Substitutions in a nanobody against a halobacterial output domain protein

The target is a halobacterial output domain-containing protein from Haloferacales.

Target sequence, possibly a single domain: MSEPLRVFDLRGVYVFRYEGSVPPALESAYNEVEDRYEVSQREDLDALPMPYELVEDPDDFRVRFRGDPPAEVLESAVFVADGPMATTVLCPDSDARERAVAAGGDRVD

Starting nanobody, numbered sequentially along the chain: QLQLVESGGGLVQAGGSMRLSCAASRNINLYDIGWHRQAPGKQRELVAKIYGGSTYYADSVKGRFTISRDNTKNTVYLQMNSLKVEDTAVYYCAANFLWSDDAYWGQGTQVTVSS

Computed backbone of the complex, before any changes:
């Protein structure tokens, strides 16, 4: 059973990865460098052609790595925040998060 | 590594205006970007911060300073009006990661306000 598309509310910027056809209304929200959508107006999410789950507390999908995350974790990540001390990864679903933890990542609350 | 470079500092007379720039080496749309300052003998203090469309200002600069962002240039600005001698400080740009106390810091730019 597939999980719904998750859209993450990152303090008023709505972030997700989507590999399907780009809805015209969302073309300007696509970040090519980061390979994700960054939507600044919540109502623009209505253009998505499928139901989605809005995640208002993304902690259940975050993982922190003190070293470099494995390539497969980085490839699937919705968001990667490189810092001087650690790399934080926002995983797209529960399965991806469990794989990241198994690969040496730390859960964050 | 994210790099931040401040510019625009210098000498200005009290009552004058100045604009500081913080140029980032890559996209910063999901980062808190802030200006901090440190006057001689004082602790570094947050002056202004921007994330998305939200801004914050310290009480000491409200109504005089404006923070803004140019997304096409990965640059954040601090417009400083009605400058006072007590605004004299080294001004630092900082980028904080969402969910982290890790920060990248610029090297700082000196602002000197003369009476």
């Amino acid at each position: 059973m597939s999980e719904p598309l998750r859209v993450f509310d990152l303090r008023g910027v709505y972030v997700f990865r989507y590999e399907g056809s780009v809805p015209p209304a969302l073309e300007s929200a696509y970040n090519e460098v980061e390979d994700r959508y960054e939507v600044s107006q919540r109502e623009d999410l209505d253009a998505l052609p499928m139901p989605y789950e809005l995640v208002e507390d993304p902690d259940d999908f975050r993982v922190r790595f003190r070293g470099d995350p494995p390539a497969e974790v980085l490839e699937s990540a919705v968001f990667v925040a490189d810092g001087p001390m650690a790399t934080t990864v926002l995983c797209p679903d529960s399965d991806a998060r469990e794989r990241a933890v198994a690969a040496g990542g730390d859960r964050v609350d | 590594q994210l790099q931040l470079v401040e510019s625009g500092g210098g000498l200005v007379q009290a009552g004058g205006s100045m604009r500081l720039s913080c140029a980032a080496s890559r996209n910063i749309n999901l980062y808190d970007i802030g200006w901090h300052r440190q006057a001689p003998g004082k602790q570094r203090e947050l002056v202004a911060k921007i994330y998305g469309g939200s801004t914050y200002y310290a009480d000491s600069v409200k109504g005089r300073f404006t923070i803004s962002r140019d997304n096409t240039k990965n640059t954040v600005y601090l417009q400083m009006n009605s400058l006072k001698v007590e605004d004299t400080a080294v001004y630092y740009c900082a980028a904080n990661f969402l969910w982290s106390d890790d920060a990248y810091w610029g090297q700082g730019t000196q602002v000197t306000v003369s009476s």

All structures and outcomes here are computed predictions, not laboratory measurements.

The first trial changes the binder's leucine 30 to tyrosine in CDR1, where the leucine rests against target Val13, Val15 and Phe79. The variant underperforms in silico, so the starting design remains the reference. No reliable pose emerges; tyrosine may be too large or polar for this hydrophobic patch.

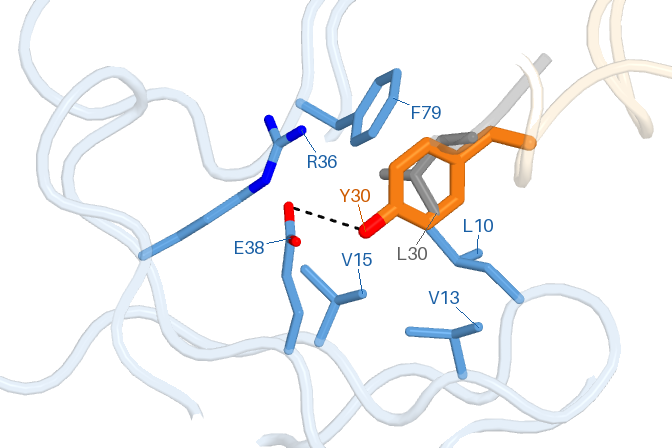
Leucine 30 (gray) to tyrosine (orange), with target residues including Val13, Val15 and Phe79 in blue. The close-ups each come from a single predicted structure, whose polar contacts are dashed; a bond that most other predictions lack is treated as absent in the text.

Trial 2 changes the same leucine 30 to phenylalanine, along with aspartate 32 to serine. The aspartate forms a salt bridge with target Arg11. The predicted effect is negative, and the binder's placement is uncertain. Either added bulk or lost charge could be responsible.

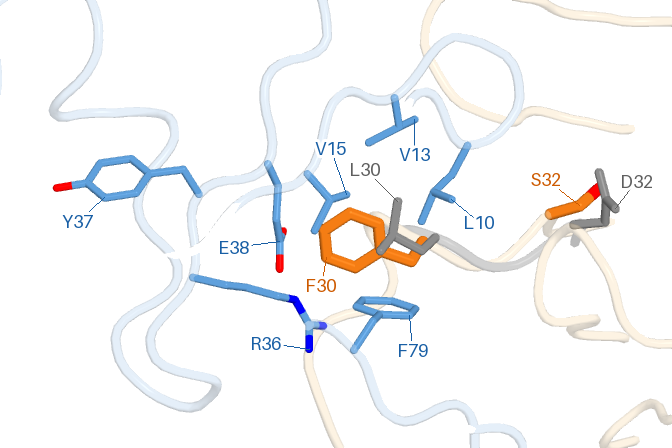
Leucine 30 to phenylalanine and aspartate 32 to serine, with target Val13, Val15 and Phe79.

Trial 3 combines glycine 52 to alanine in CDR2 with asparagine 96 to glutamine, phenylalanine 97 to lysine and aspartate 102 to arginine in CDR3. The first two have no stable contacts, Phe97 touches target Ala81, and Asp102 touches target Pro84 and Met85. The variant outperforms in silico and becomes the reference. In a shifted pose, Lys97 pairs with target Glu34, lies against Phe79 and hydrogen bonds to the Val80 backbone, though close to the like charge of Arg36. Arg102 pairs with target Asp82. The binder's Leu98 and Ser100 gain contacts, while its Asn29 and Tyr104 lose hydrogen bonds. Positive charge plausibly suits these acidic neighbours, but no single substitution can take the credit.

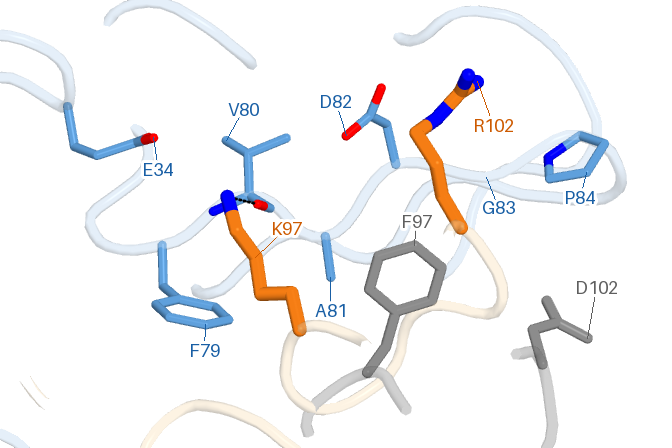
Phenylalanine 97 to lysine and aspartate 102 to arginine, with target Glu34, Phe79, Val80 and Asp82.

Trial 4 returns lysine 97 to phenylalanine and arginine 102 to aspartate, adding tryptophan 99 to phenylalanine and serine 100 to glycine. Trp99 sits among target Leu10, Pro58, Arg62, Phe79 and Thr88, and Ser100 hydrogen bonds to the target's Asp82 backbone. This design is predicted to bind more weakly. The pose moves, the salt bridges from 97 and 102 disappear, Gly100 makes no stable contact, and the smaller ring at 99 misses target Phe79 and Thr88. Any of these losses could matter.

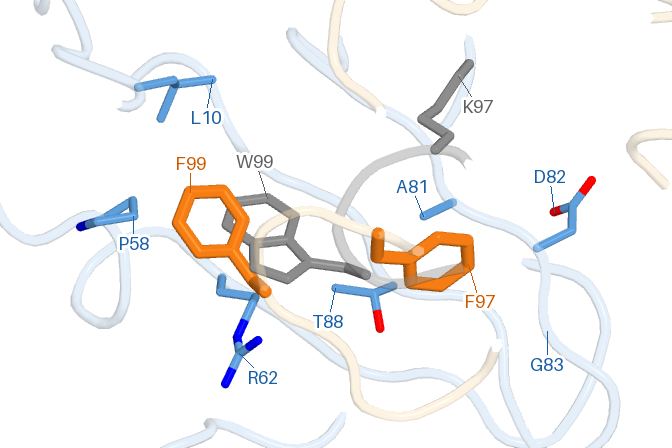
Tryptophan 99 and lysine 97 each to phenylalanine, with target Leu10, Pro58, Arg62 and Ala81.

Trial 5 changes aspartate 32 to glutamate, lengthening the partner of target Arg11. It strongly outperforms the reference in silico and is carried forward. The salt bridge persists, Asn29 regains its hydrogen bond to target Glu38, and Tyr51 again touches target Val13. The extra methylene probably lets the charges pair while the neighbouring loops settle more comfortably.

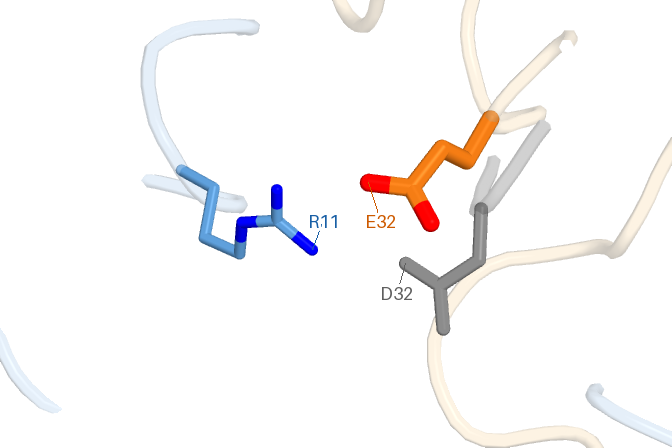
Aspartate 32 to glutamate, with target Arg11.

Trial 6 makes serine 100 to alanine and tyrosine 104 to arginine. The serine bonds to the backbone of target Asp82, a residue the tyrosine only grazes. The pair is predicted to be very damaging. Ala100 cannot keep the hydrogen bond, Arg104 finds no steady partner, and Arg102 loses target Asp82 and Gly83. The serine hydroxyl may help position the loop, though its effect is not isolated.

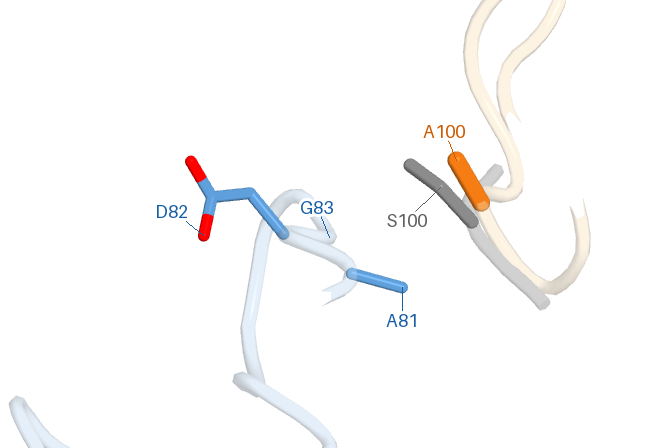
Serine 100 to alanine, with target Ala81, Asp82 and Gly83.

In trial 7, asparagine 29, leucine 30 and lysine 97 all go to phenylalanine, and aspartate 101 to glutamate. On the target, these contact Glu38, the patch around Val13, the strand from Phe79 to Asp82, and Pro84, respectively. Predicted binding is much weaker, with no dependable pose. Three new rings may crowd the interface.

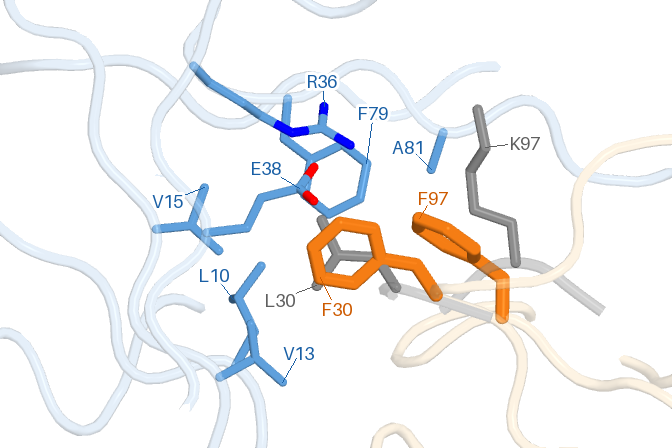
Leucine 30 and lysine 97 each to phenylalanine, with target Val13, Val15, Phe79 and Ala81.

Trial 8 pairs tyrosine 51 to aspartate with aspartate 101 to tyrosine. Tyr51, in CDR2, hydrogen bonds to the target's Leu10 backbone and leans on Arg11 and Val13, while Asp101 touches target Pro84. The predicted effect is strongly negative. The complex cannot be modelled with confidence, so blaming lost aromatic packing or added bulk would be conjecture.

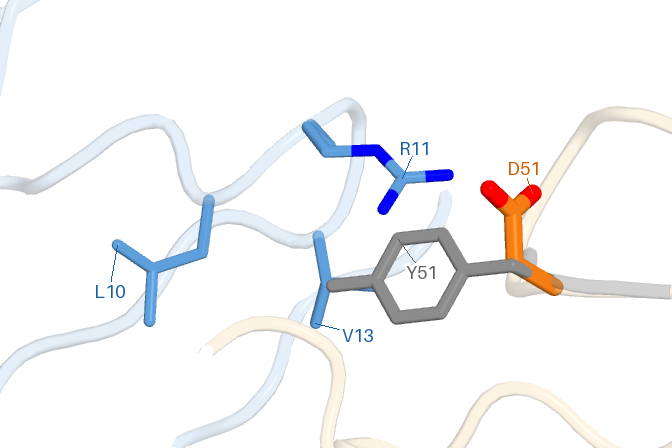
Tyrosine 51 to aspartate, overlaid on the reference pose, with target Leu10, Arg11 and Val13.

Trial 9 changes only aspartate 101 to threonine, beside target Pro84. It underperforms by a wide margin in silico. Thr101 has no stable contact, Leu98 loses target Phe79, and Arg102 loses target Asp82 and Gly83. These spreading losses suggest that the aspartate supports the shape of CDR3.

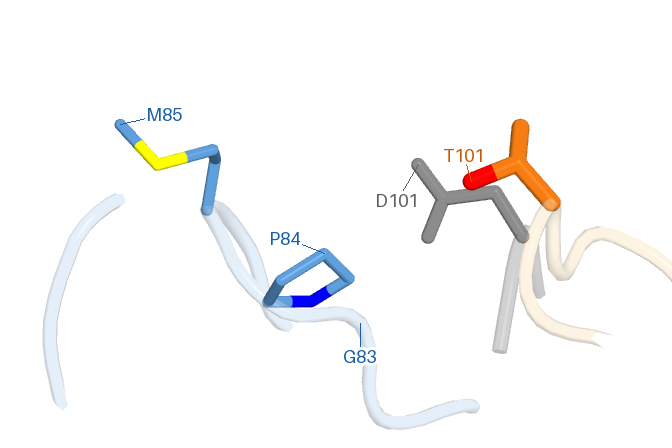
Aspartate 101 to threonine, with target Gly83, Pro84 and Met85.

Trial 10 takes tyrosine 51 to arginine, replacing the ring that meets target Leu10, Arg11 and Val13. The variant is predicted to bind far more weakly. Arg51 touches only target Arg11, and the binder's Glu32 loses its salt bridge to that residue. A second positive charge here probably disturbs the pairing.

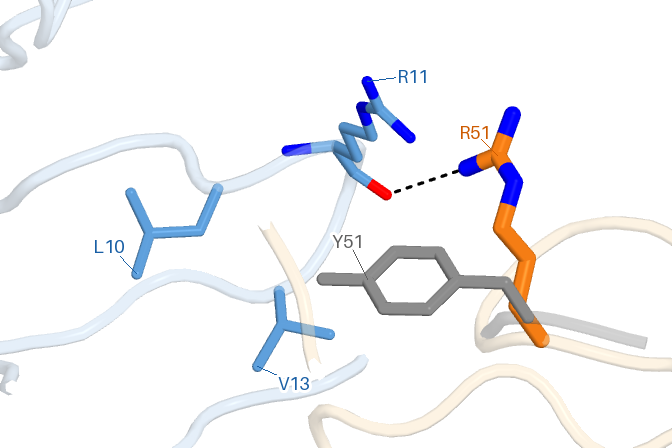
Tyrosine 51 to arginine, with target Leu10, Arg11 and Val13.

Trial 11 combines arginine 26 to asparagine, alanine 52 to tryptophan, serine 100 to lysine and arginine 102 to leucine. Arg26 pairs with target Glu34, Ala52 brushes target Arg11 through Val13, and the other two engage target Asp82. The set is predicted to be severely damaging and yields no trustworthy pose. Lost polar contacts and crowding at 52 are both plausible causes.

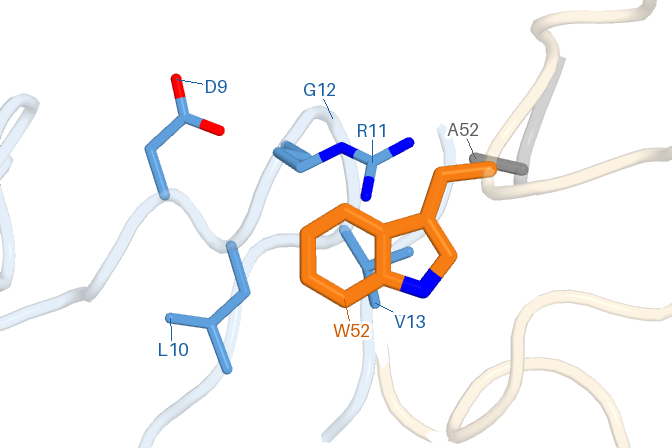
Alanine 52 to tryptophan, overlaid on the reference pose, with target Asp9 through Val13.

Trial 12 makes arginine 26 to asparagine, asparagine 29 to isoleucine, leucine 30 to valine and alanine 52 to serine. The three CDR1 residues hold target Glu34, Glu38 and the hydrophobic patch, while Ala52 makes only glancing contact. The design greatly underperforms in silico. Its placement is unresolved, perhaps because so much of CDR1 changes at once.

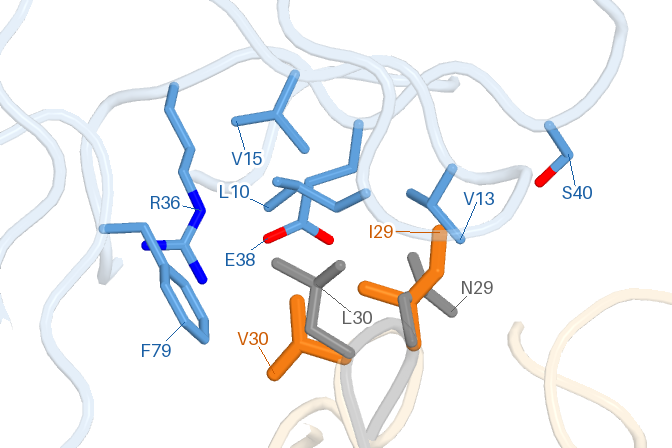
Leucine 30 to valine and asparagine 29 to isoleucine, overlaid on the reference pose, with target Val13, Val15 and Glu38.

Trial 13 changes lysine 97 to aspartate. In this reference the lysine lies along target Phe79 and Ala81, bonds to the Val80 backbone and pairs with Asp82. The predicted effect is large and negative. Asp97 keeps none of these contacts, and neighbouring Leu98 loses target Leu10 and Phe79. A short carboxylate likely lacks the reach and is repelled by the target's nearby acids.

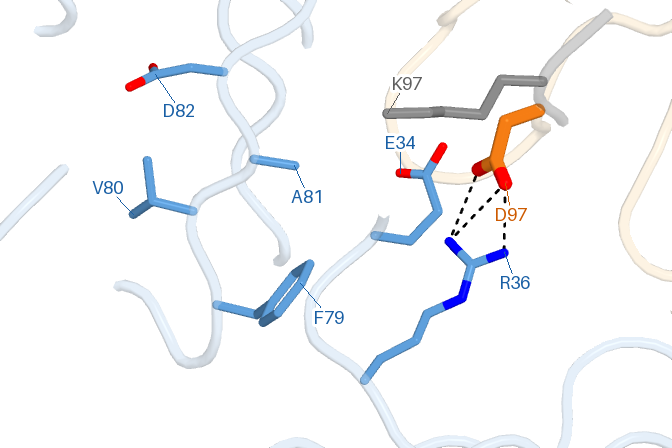
Lysine 97 to aspartate, with target Glu34 and Phe79 through Asp82.

Trial 14 changes arginine 102 to threonine. The arginine pairs with target Asp82 and rests on Gly83 and Pro84. The substitution is predicted to be tolerated, with essentially no change, and the reference keeps its arginine. Thr102 merely skims target Gly83 and Pro84, so this salt bridge appears dispensable, and its loss alone probably does not explain trials 6 and 9.

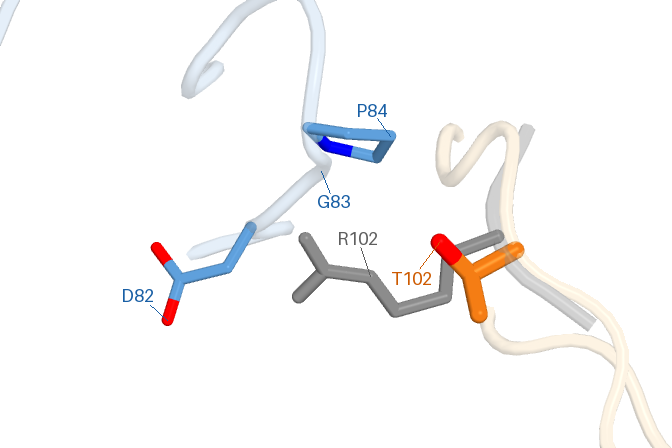
Arginine 102 to threonine, with target Asp82, Gly83 and Pro84.

Trial 15 brings together asparagine 27 to proline, asparagine 29 to serine, glutamate 32 to arginine and aspartate 101 to glycine. Asn27 lightly touches target Asn31 and Glu38, and the others contact target Glu38, Arg11 and Pro84, respectively. Modelled binding is much weaker, without a credible pose. Repulsion from target Arg11 is a reasonable suspect, although proline and glycine could also reshape the loops.

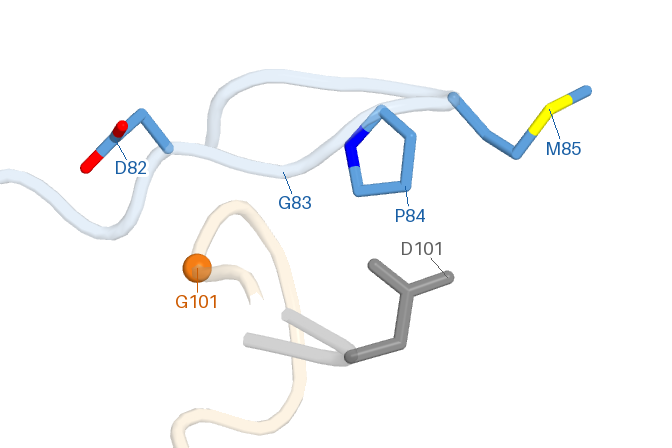
Aspartate 101 to glycine, overlaid on the reference pose, with target Asp82 through Met85.

Trial 16 makes tyrosine 51 to aspartate and leucine 98 to valine. Both original residues contact target Leu10 and Arg11, and the leucine also reaches Phe79. The variant falls far below the reference in silico and cannot be placed reliably. Shortening both side chains may leave this surface poorly covered.

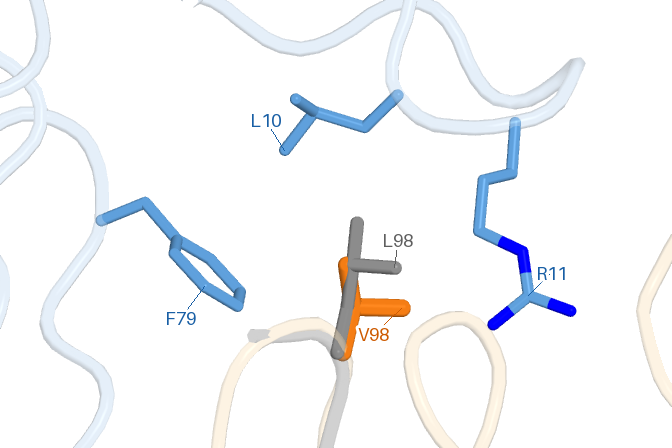
Leucine 98 to valine, with target Leu10, Arg11 and Phe79.

Trial 17 pairs tyrosine 51 to phenylalanine with glycine 53 to arginine. Tyr51 bonds to the target's Leu10 backbone and touches Arg11 and Val13, whereas Gly53 has no stable partner. The variant is predicted to bind more tightly and becomes the reference. Phe51 keeps only the packing against target Arg11, Arg53 hydrogen bonds to the target's Ser40 backbone, and Trp99 picks up target Thr88. The ring seems to matter more than its hydroxyl, but the two substitutions' contributions cannot be separated.

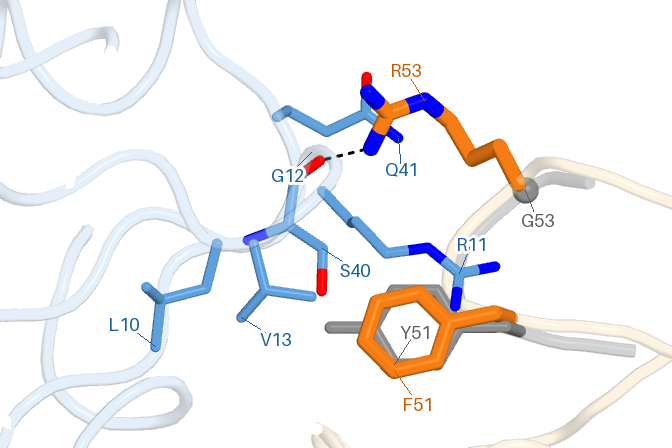
Tyrosine 51 to phenylalanine and glycine 53 to arginine, with target Leu10, Arg11 and Ser40.

Trial 18 changes leucine 30 and lysine 97 to phenylalanine, arginine 53 to glycine and arginine 102 to aspartate. The first two share target Phe79, and the arginines engage target Ser40 and Asp82. The combination is predicted to be highly damaging. As in every variant with an aromatic residue at 30, the pose is uncertain, which suggests limited room there without clearing the other substitutions.

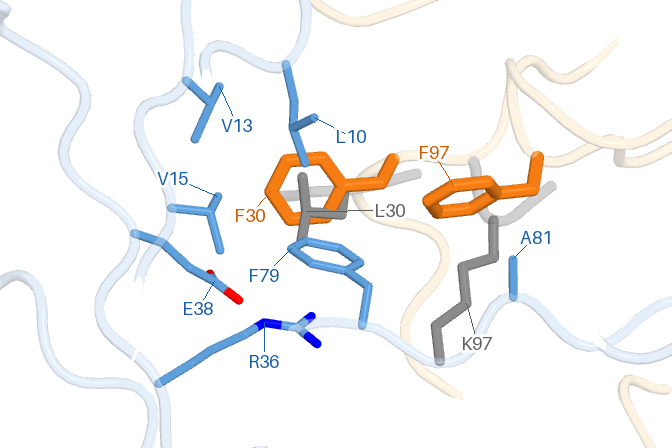
Leucine 30 and lysine 97 each to phenylalanine, with target Leu10, Val13, Phe79 and Ala81.

Trial 19 makes arginine 26 to tyrosine and tryptophan 99 to glutamine. Arg26 pairs with target Glu34, and Trp99 nestles among target Leu10, Pro58, Arg62, Phe79, Thr88 and Leu90. Binding is predicted to be far weaker. Tyr26 only brushes target Val33 and Glu34, Gln99 makes just a hydrogen bond to target Arg62, and the binder's Lys97 and Arg102 lose contacts. A small polar group probably cannot replace the indole's packing, though the lost salt bridge at 26 may contribute.

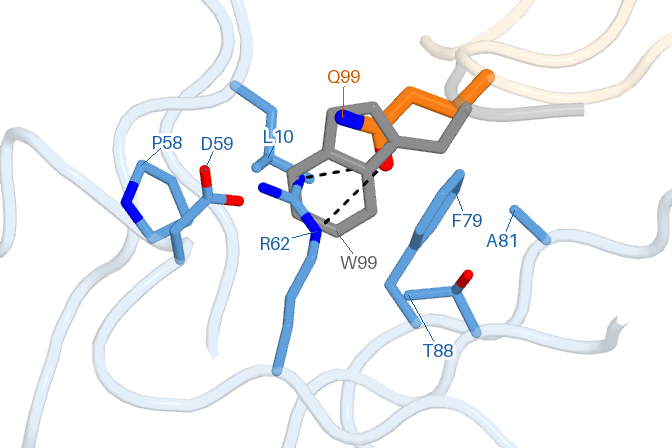
Tryptophan 99 to glutamine, with target Leu10, Pro58, Arg62, Phe79 and Thr88.

The best design overall comes from trial 17 and far outperforms the start in silico. It carries Glu32, Phe51, Ala52, Arg53, Gln96, Lys97 and Arg102 as its new residues.

Final sequence: QLQLVESGGGLVQAGGSMRLSCAASRNINLYEIGWHRQAPGKQRELVAKIFARSTYYADSVKGRFTISRDNTKNTVYLQMNSLKVEDTAVYYCAAQKLWSDRAYWGQGTQVTVSS

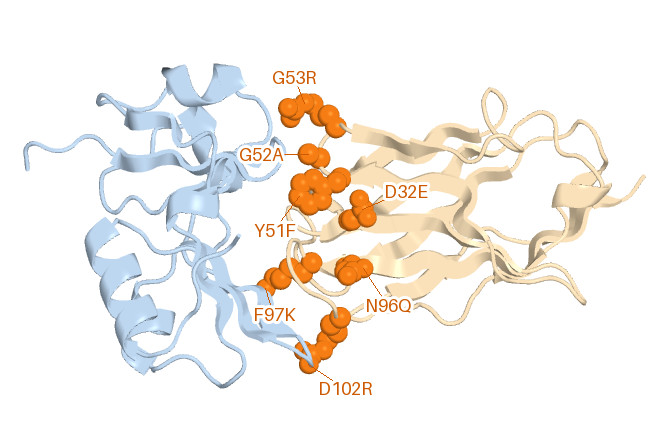
The final complex, with the target pale blue, the binder pale orange and side chains that differ from the start as orange spheres.

The predictions favor a binder that covers the hydrophobic surface around target Leu10 and Phe79 with leucines at 30 and 98 and tryptophan at 99, although these positions were only changed in combinations. Single substitutions give firmer support for glutamate at 32 facing target Arg11, lysine over aspartate at 97 along the target's Phe79 strand, and aspartate at 101 beside target Pro84. An aromatic ring is favored at 51, and it need not carry a hydroxyl, at least alongside Arg53.

Around this core, the favored design keeps polar links from binder Arg26, Asn29, Arg53 and Ser100 to target Glu34, Glu38 and the backbones of Ser40 and Asp82, respectively. Position 102 is more forgiving, accepting threonine in place of arginine. The predictions argue against charged residues at 51 and an acid at 97 and, less directly, against aromatic bulk at 30, positive charge at 32 and smaller side chains at 98 or 99.